# Shaping an antibody against a cysteine methyltransferase

The target is a cysteine methyltransferase, or possibly one domain of it.

Target sequence: MIDKQRIYEILSQIPRGRVTTYKEVARLAGTRGYQAVGQIISANPNAPEVPCHRVVRSDGSLGGYAESAGGIPRKIELLTLEGVRVDAGKIADFERVRWHAG

The site spans two helical stretches, one carrying E9, S12 and Q13 and the other running from R74 to E82. Loops contribute R16, N46, P48 and E49. The binder is an antibody Fv whose residues are marked VH or VL and numbered sequentially along each chain. Residues without a chain label belong to the target.

Starting design: VH: EVQLVQSGAEVKKPGSSVKVSCKASGYTFTRDPMHWVRQAPGQGLEWIGEINTFAGTTNYNQKFKDRATLTVDKSTSTAYMELSSLRSEDTAVYYCARVRYLRGIIYVADIWGQGTLVTVSS VL: DIQMTQSPSSVSASVGDRVTITCKASQGISIALAWYQQKPGKSPKLLIYAANYRPSGVPSRFSDSGSGTDFTLTISSLQPEDFATYFCQQSFGTSFTFGGGTKVEIK

This is the structural model for those sequences.
Amino acid sequence: MIDKQRIYEILSQIPRGRVTTYKEVARLAGTRGYQAVGQIISANPNAPEVPCHRVVRSDGSLGGYAESAGGIPRKIELLTLEGVRVDAGKIADFERVRWHAG
Amino acid sequence: EVQLVQSGAEVKKPGSSVKVSCKASGYTFTRDPMHWVRQAPGQGLEWIGEINTFAGTTNYNQKFKDRATLTVDKSTSTAYMELSSLRSEDTAVYYCARVRYLRGIIYVADIWGQGTLVTVSS
Amino acid sequence: DIQMTQSPSSVSASVGDRVTITCKASQGISIALAWYQQKPGKSPKLLIYAANYRPSGVPSRFSDSGSGTDFTLTISSLQPEDFATYFCQQSFGTSFTFGGGTKVEIK
Repeated sequence: MIDKQRIYEILSQIPRGRVTTYKEVARLAGTRGYQAVGQIISANPNAPEVPCHRVVRSDGSLGGYAESAGGIPRKIELLTLEGVRVDAGKIADFERVRWHAG
Repeated sequence: EVQLVQSGAEVKKPGSSVKVSCKASGYTFTRDPMHWVRQAPGQGLEWIGEINTFAGTTNYNQKFKDRATLTVDKSTSTAYMELSSLRSEDTAVYYCARVRYLRGIIYVADIWGQGTLVTVSS
Repeated sequence: DIQMTQSPSSVSASVGDRVTITCKASQGISIALAWYQQKPGKSPKLLIYAANYRPSGVPSRFSDSGSGTDFTLTISSLQPEDFATYFCQQSFGTSFTFGGGTKVEIK
């Protein structure tokens, strides 16, 4: 069983202006349940203070953002305000802005 | 009522350290990051850094990175700023401030502590 | 870091005057700018942000405008209680920086 609180703790470590991937969040949580991790992230009740908008797919594409929280357009807006450029649905300069814990 | 109450004024000698406390009440402490800002006499505001009060992760102004340490104690809803190797130019009022996406639009400091005067003199 | 150049550094004006304060960012910051008012001996107080988002209790004589690099705070009809120092602050990217401040003095 994946601990939701642990996932939100991991999200809270991602600095402003940086992004990580669903795969990296799963790795830090000690799980390969990527779909379940994605569901926990999308259900974040404290967006954007718990920064689920900073999690993207491994190819730099955005993934999702809860429609009730504003959907993909809101995700792009939050990233832009933090200085992360998004070009055609992908994180620009992805390897430079990519964050790895540790 | 949301409040940030800071510790009292301090007089310090050059080379020493100071630790300023900021006790939060009236809101969920771990939900919003805490920022620290200082103001030298007759001068403007200078951002020192921020701490994620949930995770304890920090982000510092590069100028202070080697001397400032931000911490939290969740059990007392208190944030701390420690500044080491004090110099006379560190004489300032030090503020804590709650920062959040107000109305989900941009980060703003919507609540400020009363300030703590730190005087560094030989 | 993003530098915020605020002008003027001071202004002396009469009650009823229109006062304009500007901030210029060294790079584009979108709408990520806030204005704070600080009265003598007091902490700063959030005044207005993100191009005319006004917190409850802030009088309508305060307005702000701008996007990108050029931002303006306007006090349309200066009142005695508006004697204060005003600061802009950007919250774009990974750092927060303030303008140098504008001291508004009532004649």

At the outset, CDR-H2 lies against the S12 helix, CDR-H3 and CDR-L3 meet the L81 helix, and all three loops reach R16. Every structure and effect on binding described here comes from computation rather than experiment. Each step modifies the best design so far, and its substitutions carry forward only if they improve on it.

## The R16 loop and the S12 helix

Step 1 makes the substitution VL T94V in CDR-L3, where the threonine's backbone hydrogen-bonds to R16. The change is computed to be unfavorable. Valine has a similar shape but lacks the hydroxyl, which may matter here, although the variant cannot be placed reliably enough to tell.

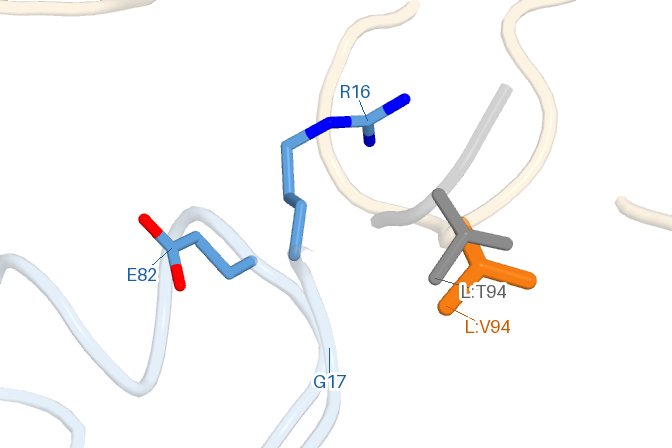
VL T94V is shown beside R16, G17 and E82, with the old side chain gray, the new one orange and target residues blue. Each close-up shows one of several predicted models, with close polar atoms joined by dashes; the text goes by what most predictions agree on, which may be fewer bonds.

Step 2 combines VH R31P, VH I105V and VL T94A. The arginine hydrogen-bonds to N46, the isoleucine grazes R74 and L81, and the threonine has its backbone bond to R16. The modelled interaction gets weaker. No dependable structure emerges, and although proline cannot reproduce arginine's hydrogen bonding, any of the three could be responsible.

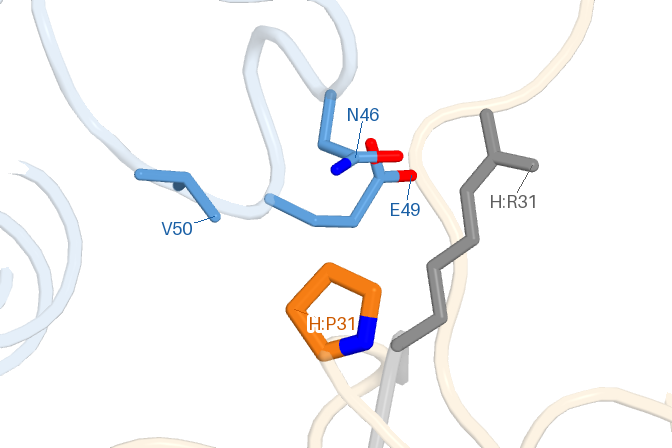
VH R31P is shown with N46, E49 and V50.

Step 3, VH N52L, replaces a CDR-H2 asparagine that hydrogen-bonds to the backbone of S12. This is predicted to diminish binding. The new geometry is uncertain, but a hydrophobic side chain may suit this polar spot less well than a compact amide.

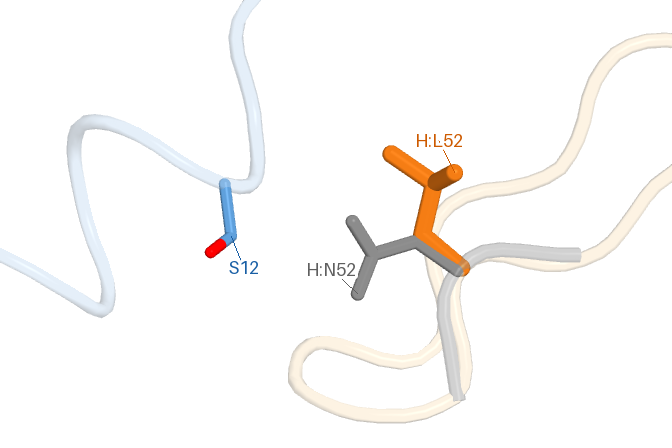
VH N52L is shown near S12, with the variant laid onto the earlier design's pose.

Step 4 shortens the side chain that forms a salt bridge with R16, through VH E50D. The substitution is predicted to boost binding and is carried forward. Aspartate keeps the bridge, while VH R100 gains one with E49, VH R31 rests against E49, and VH F54 meets S12. The shorter acid may hold R16 while letting neighboring loops settle closer to the target.

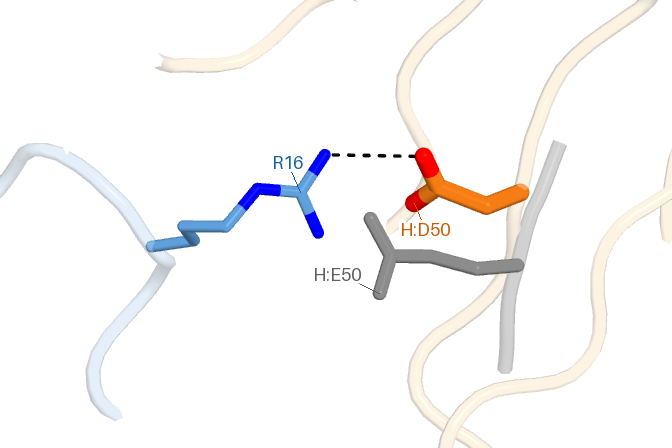
VH E50D is shown beside R16.

Step 5 joins the reversal VH D50E to VL S30R and VL T94I. The aspartate pairs with R16, the serine only brushes L81, and the threonine's backbone bonds to R16. Together they are computed to be unfavorable. Both links to R16 survive, VL I94 contacts G17, and VL R30 skims E77 and T80. New hydrogen bonds appear elsewhere, but VH R31 and VH R100 lose their contacts with E49. That suggests the longer acid undoes the earlier gain, though this step does not isolate it.

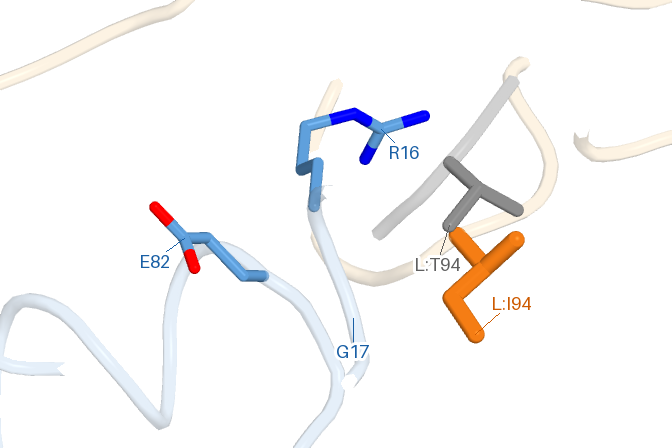
VL T94I appears with R16, G17 and E82.

In step 6, VH F54H alters a ring that lies against E9 and S12. The modelled interaction gets much weaker. The histidine's placement is unresolved, but the helix surface may need phenylalanine's larger, less polar face.

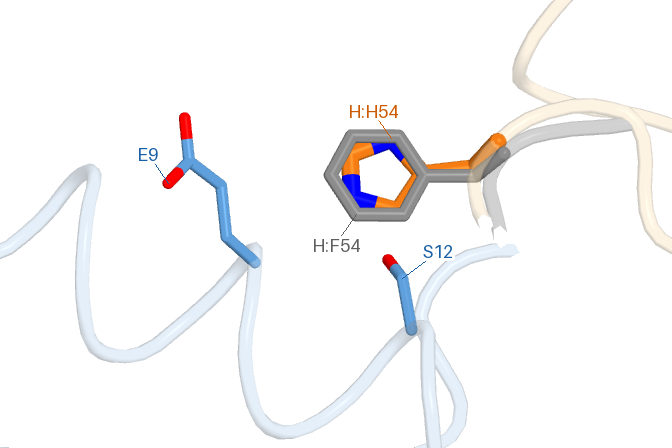
VH F54H is overlaid on the earlier design's pose, next to E9 and S12.

Step 7 tries VL T94I alone, again changing the residue whose backbone bonds to R16. Predicted binding diminishes sharply, and there is no trustworthy structure to inspect. Isoleucine has the same backbone groups, so that bond offers no direct explanation. As with valine, losing the hydroxyl might disturb the loop in this version of the antibody.

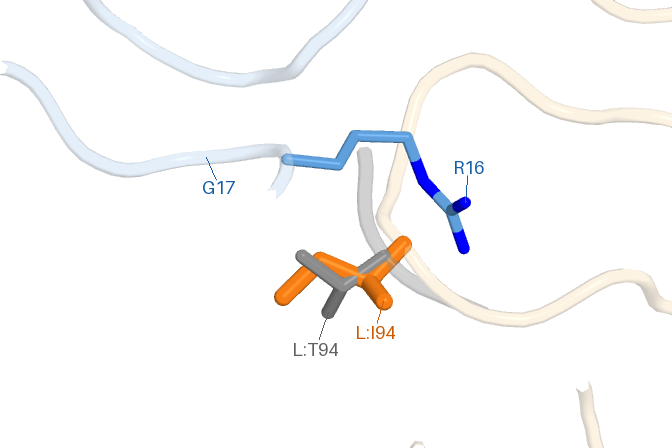
VL T94I is laid onto the earlier design's pose, with R16 and G17 drawn.

## Where CDR-H3 and CDR-H2 flank R16

Step 8 introduces VH Y107Q, replacing a CDR-H3 tyrosine that leans on R16. The modelled interaction gets stronger, and glutamine joins VH D50 in the best design so far. It hardly contacts R16, but CDR-H2 shifts: VH A55 meets S12, and VH T57 bonds to the S12 backbone and rests on Q13. Meanwhile VH N52 loses its bond to S12, VH F54 eases off S12, and VH R31 leaves E49. Removing the bulky ring plausibly allows a better overall fit, even at the cost of a direct contact.

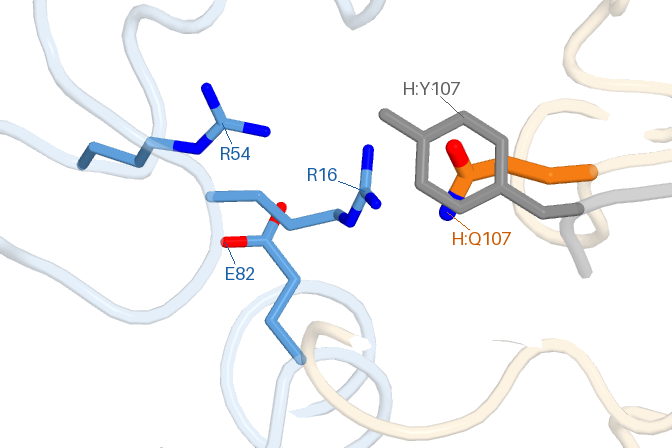
VH Y107Q is shown with R16, R54 and E82.

Step 9 makes VH N52R, where the asparagine now sits only loosely against S12 and E49. This is computed to be strongly unfavorable. Arginine hydrogen-bonds to the S12 backbone and VH Y101 gains a bond to E82, but VH I105 loses its packing against E77 and L78. Making room for the long side chain may pull the binder away from the other helix. Both this result and the leucine variant point toward a small polar residue here.

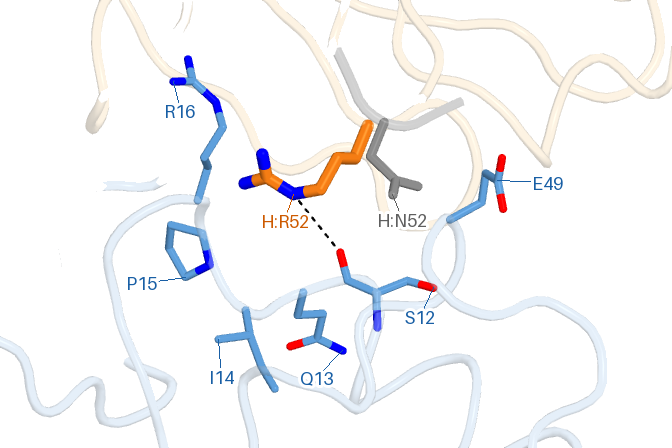
VH N52R is shown among S12, Q13, I14, P15, R16 and E49.

Step 10 applies VH D50E by itself, lengthening the acid paired with R16. The reversal is predicted to diminish binding. Glutamate still forms the salt bridge, so the contacts alone do not explain the difference. Read alongside step 4, it suggests that reach matters as well as charge.

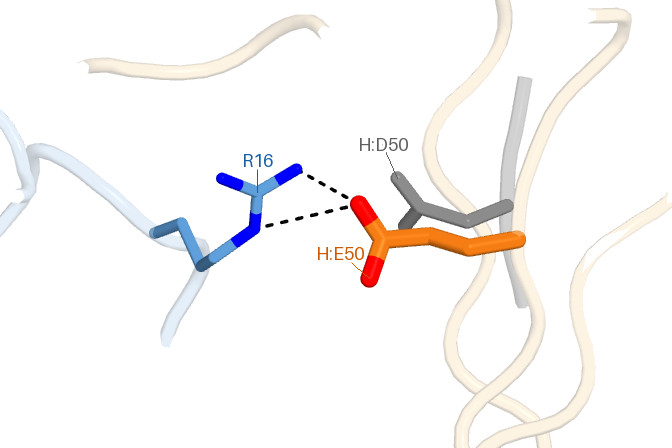
VH D50E is shown next to R16.

## The L81 helix and its surroundings

Step 11 combines VH I105L, VH Q107Y and VL T94I. The isoleucine nestles against R74, E77 and L78, the glutamine grazes R16, and the threonine bonds to R16 through its backbone. The modelled interaction becomes far weaker. VH L105 only skims R74 and L81, VH Y107 lies on R16 and hydrogen-bonds to R54, and VL I94 keeps the backbone bond. Several CDR-H2 changes from step 8 reverse, so the returning ring may be shifting the fit, but the three effects cannot be separated.

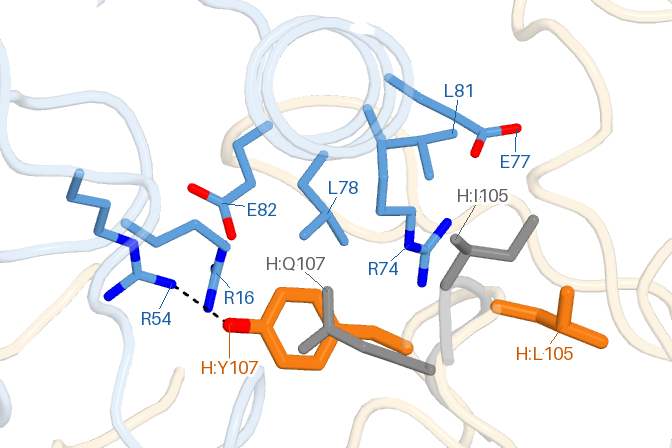
VH I105L and VH Q107Y are shown with R16, R54, R74, E77, L78, L81 and E82.

Step 12, VL F92H, changes the CDR-L3 ring that covers T80, L81 and G83. It is computed to be highly unfavorable. The resulting complex is too uncertain to read, but polar histidine is probably a poorer partner for the hydrophobic surface around L81.

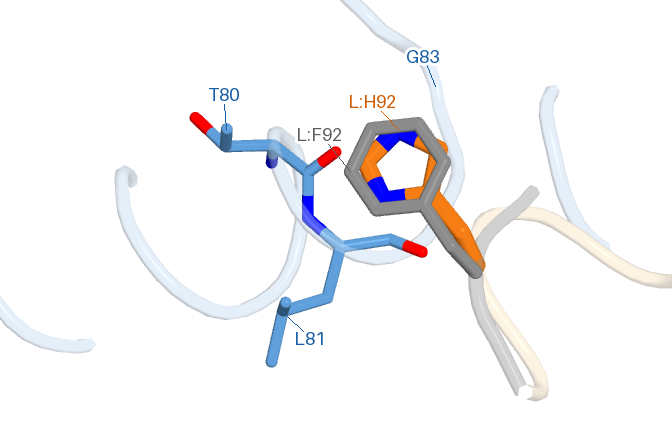
VL F92H is superimposed on the earlier design's pose, beside T80, L81 and G83.

Step 13 adds a methyl group through VH G104A, at a glycine in light contact with P48, R74 and L78. The modelled interaction gets weaker. Alanine makes the same faint contacts, leaving the cause unclear. The loop may rely on a backbone shape that glycine adopts more easily.

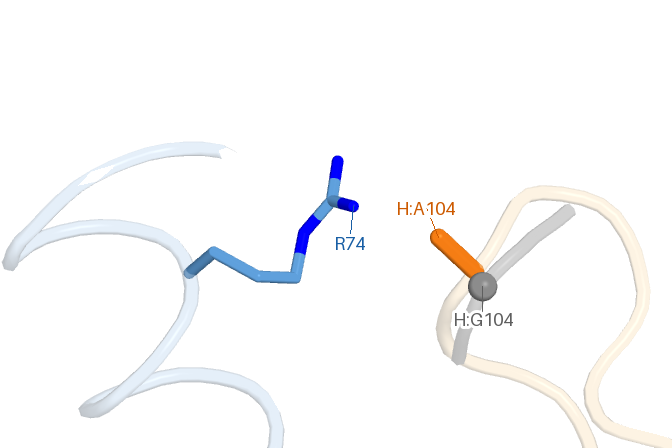
VH G104A is shown near R74.

Step 14 brings together VH D32N, VL S30R and VL T94I. The aspartate sits close to the likewise negative E49, the serine brushes L81, and the threonine makes its backbone bond to R16. The combination is predicted to boost binding, and all three are kept. Neutral VH N32 only grazes E49, VL R30 lies along T80 and L81, and VL I94 preserves the backbone bond. VH I105 also gains packing against L81.

Relief of charge repulsion and fuller coverage of L81 are both plausible reasons, since arginine's long hydrocarbon stem can pack much like a hydrophobic side chain. Still, no single substitution can take the credit. VL T94I was strongly unfavorable alone in step 7, so it may either suit its new surroundings or be carried by its partners.

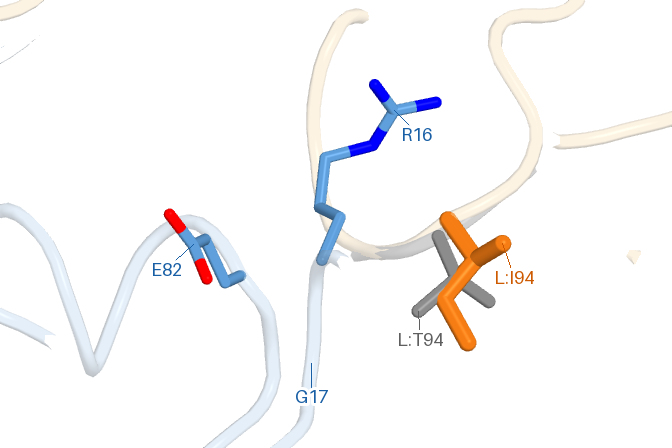
VL T94I is drawn alongside R16, G17 and E82.

Step 15 restores three starting residues with VH D50E, VH Q107Y and VL R30S. Beforehand, the aspartate bridges to R16, the glutamine lightly touches it, and the arginine covers T80 and L81. Binding is predicted to diminish greatly. VH E50 keeps the bridge, both restored VH residues press against R16, and the tyrosine bonds to R54. However, VL S30 has no lasting contact, and VH A55 and VH T57 lose their hold on S12. Extra bulk around R16 seems to cost contacts elsewhere, though each substitution's share is unknown.

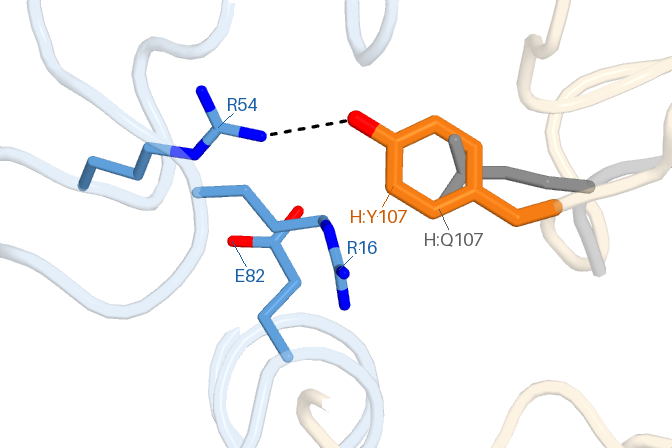
VH Q107Y appears with R16, R54 and E82.

Step 16 makes VL G93K, at a glycine whose backbone hydrogen-bonds to both R16 and the backbone of L81. The modelled interaction gets much weaker. Lysine makes neither bond and scarcely reaches either residue. Although VL I94 now rests on R16, packing is lost at Q13, L78 and G83. A long side chain probably prevents the close backbone approach that glycine allows.

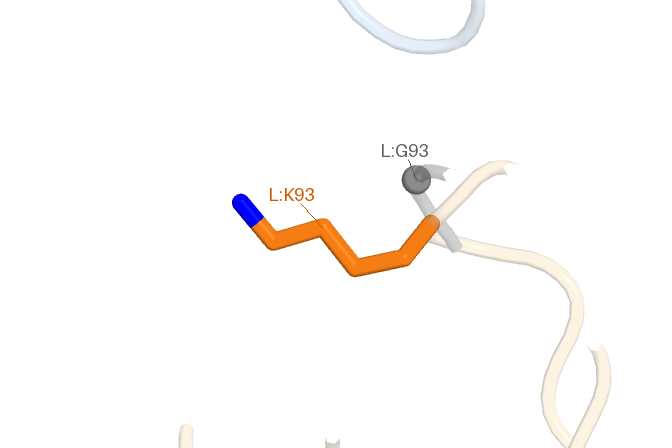
VL G93K is shown with the old binder laid onto the new pose and no target residue close enough to draw.

Step 17 tests VH I105L alone, where isoleucine fits against R74, E77, L78 and L81. Predicted binding is essentially unchanged, so isoleucine stays. Leucine contacts the same residues, suggesting that this patch accepts either hydrophobic shape. It also makes leucine a less likely cause of the loss in step 11, although the surrounding sequence differs.

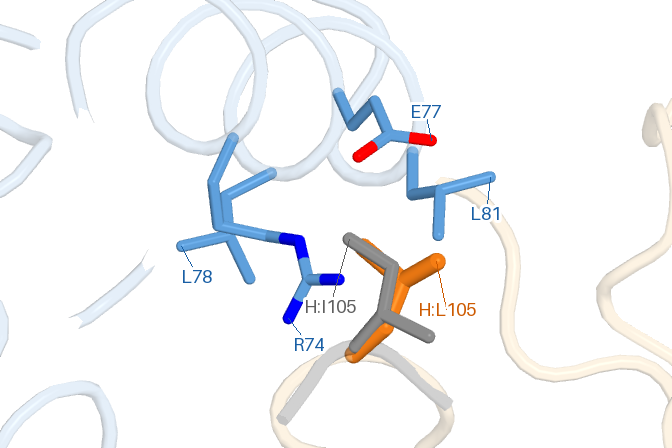
VH I105L is shown against R74, E77, L78 and L81.

## The interface as a whole

The best design overall comes from step 14. It carries VH D32N, VH E50D, VH Y107Q, VL S30R and VL T94I. Its modelled interaction is much stronger than the starting design's, and its interface is predicted with confidence.

Final design: VH: EVQLVQSGAEVKKPGSSVKVSCKASGYTFTRNPMHWVRQAPGQGLEWIGDINTFAGTTNYNQKFKDRATLTVDKSTSTAYMELSSLRSEDTAVYYCARVRYLRGIIQVADIWGQGTLVTVSS VL: DIQMTQSPSSVSASVGDRVTITCKASQGIRIALAWYQQKPGKSPKLLIYAANYRPSGVPSRFSDSGSGTDFTLTISSLQPEDFATYFCQQSFGISFTFGGGTKVEIK

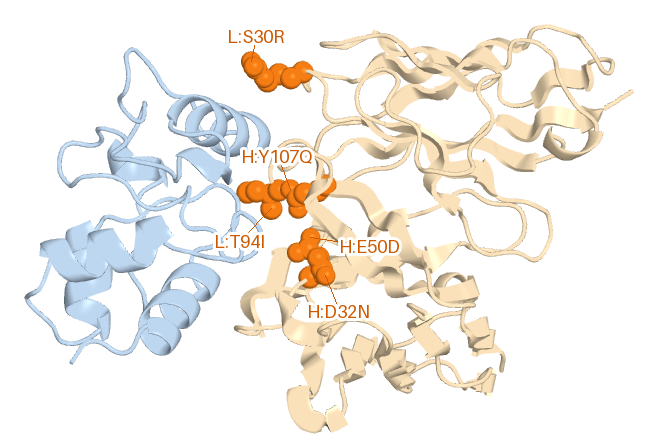
The whole final complex is shown with the target pale blue, the binder pale orange and the side chains that differ from the start as orange spheres.

Around R16, the predictions favor a close, uncrowded fit: a short acid at VH 50, glutamine over tyrosine at VH 107, and glycine at VL 93, whose backbone links R16 and L81. VL F96 adds packing and VL 94 another backbone bond, though isoleucine there has no demonstrated benefit of its own.

Along the L81 helix, they favor hydrophobic coverage, with phenylalanine at VL 92 and isoleucine or leucine at VH 105, next to glycine at VH 104. Arginine at VL 30 extends this coverage and neutral asparagine at VH 32 avoids a like charge beside E49, but both are supported only as part of a combination. On the S12 helix, the preference is for phenylalanine at VH 54 and a compact polar residue at VH 52, with VH A55 and VH T57 contacting S12 and Q13.

The predictions argue against histidine in place of either tested phenylalanine, side chains at the two glycines, leucine or arginine at VH 52, and extra bulk at VH 50 or VH 107. They favor a binder that sits well on both helices over one that gains a local contact at the expense of that fit.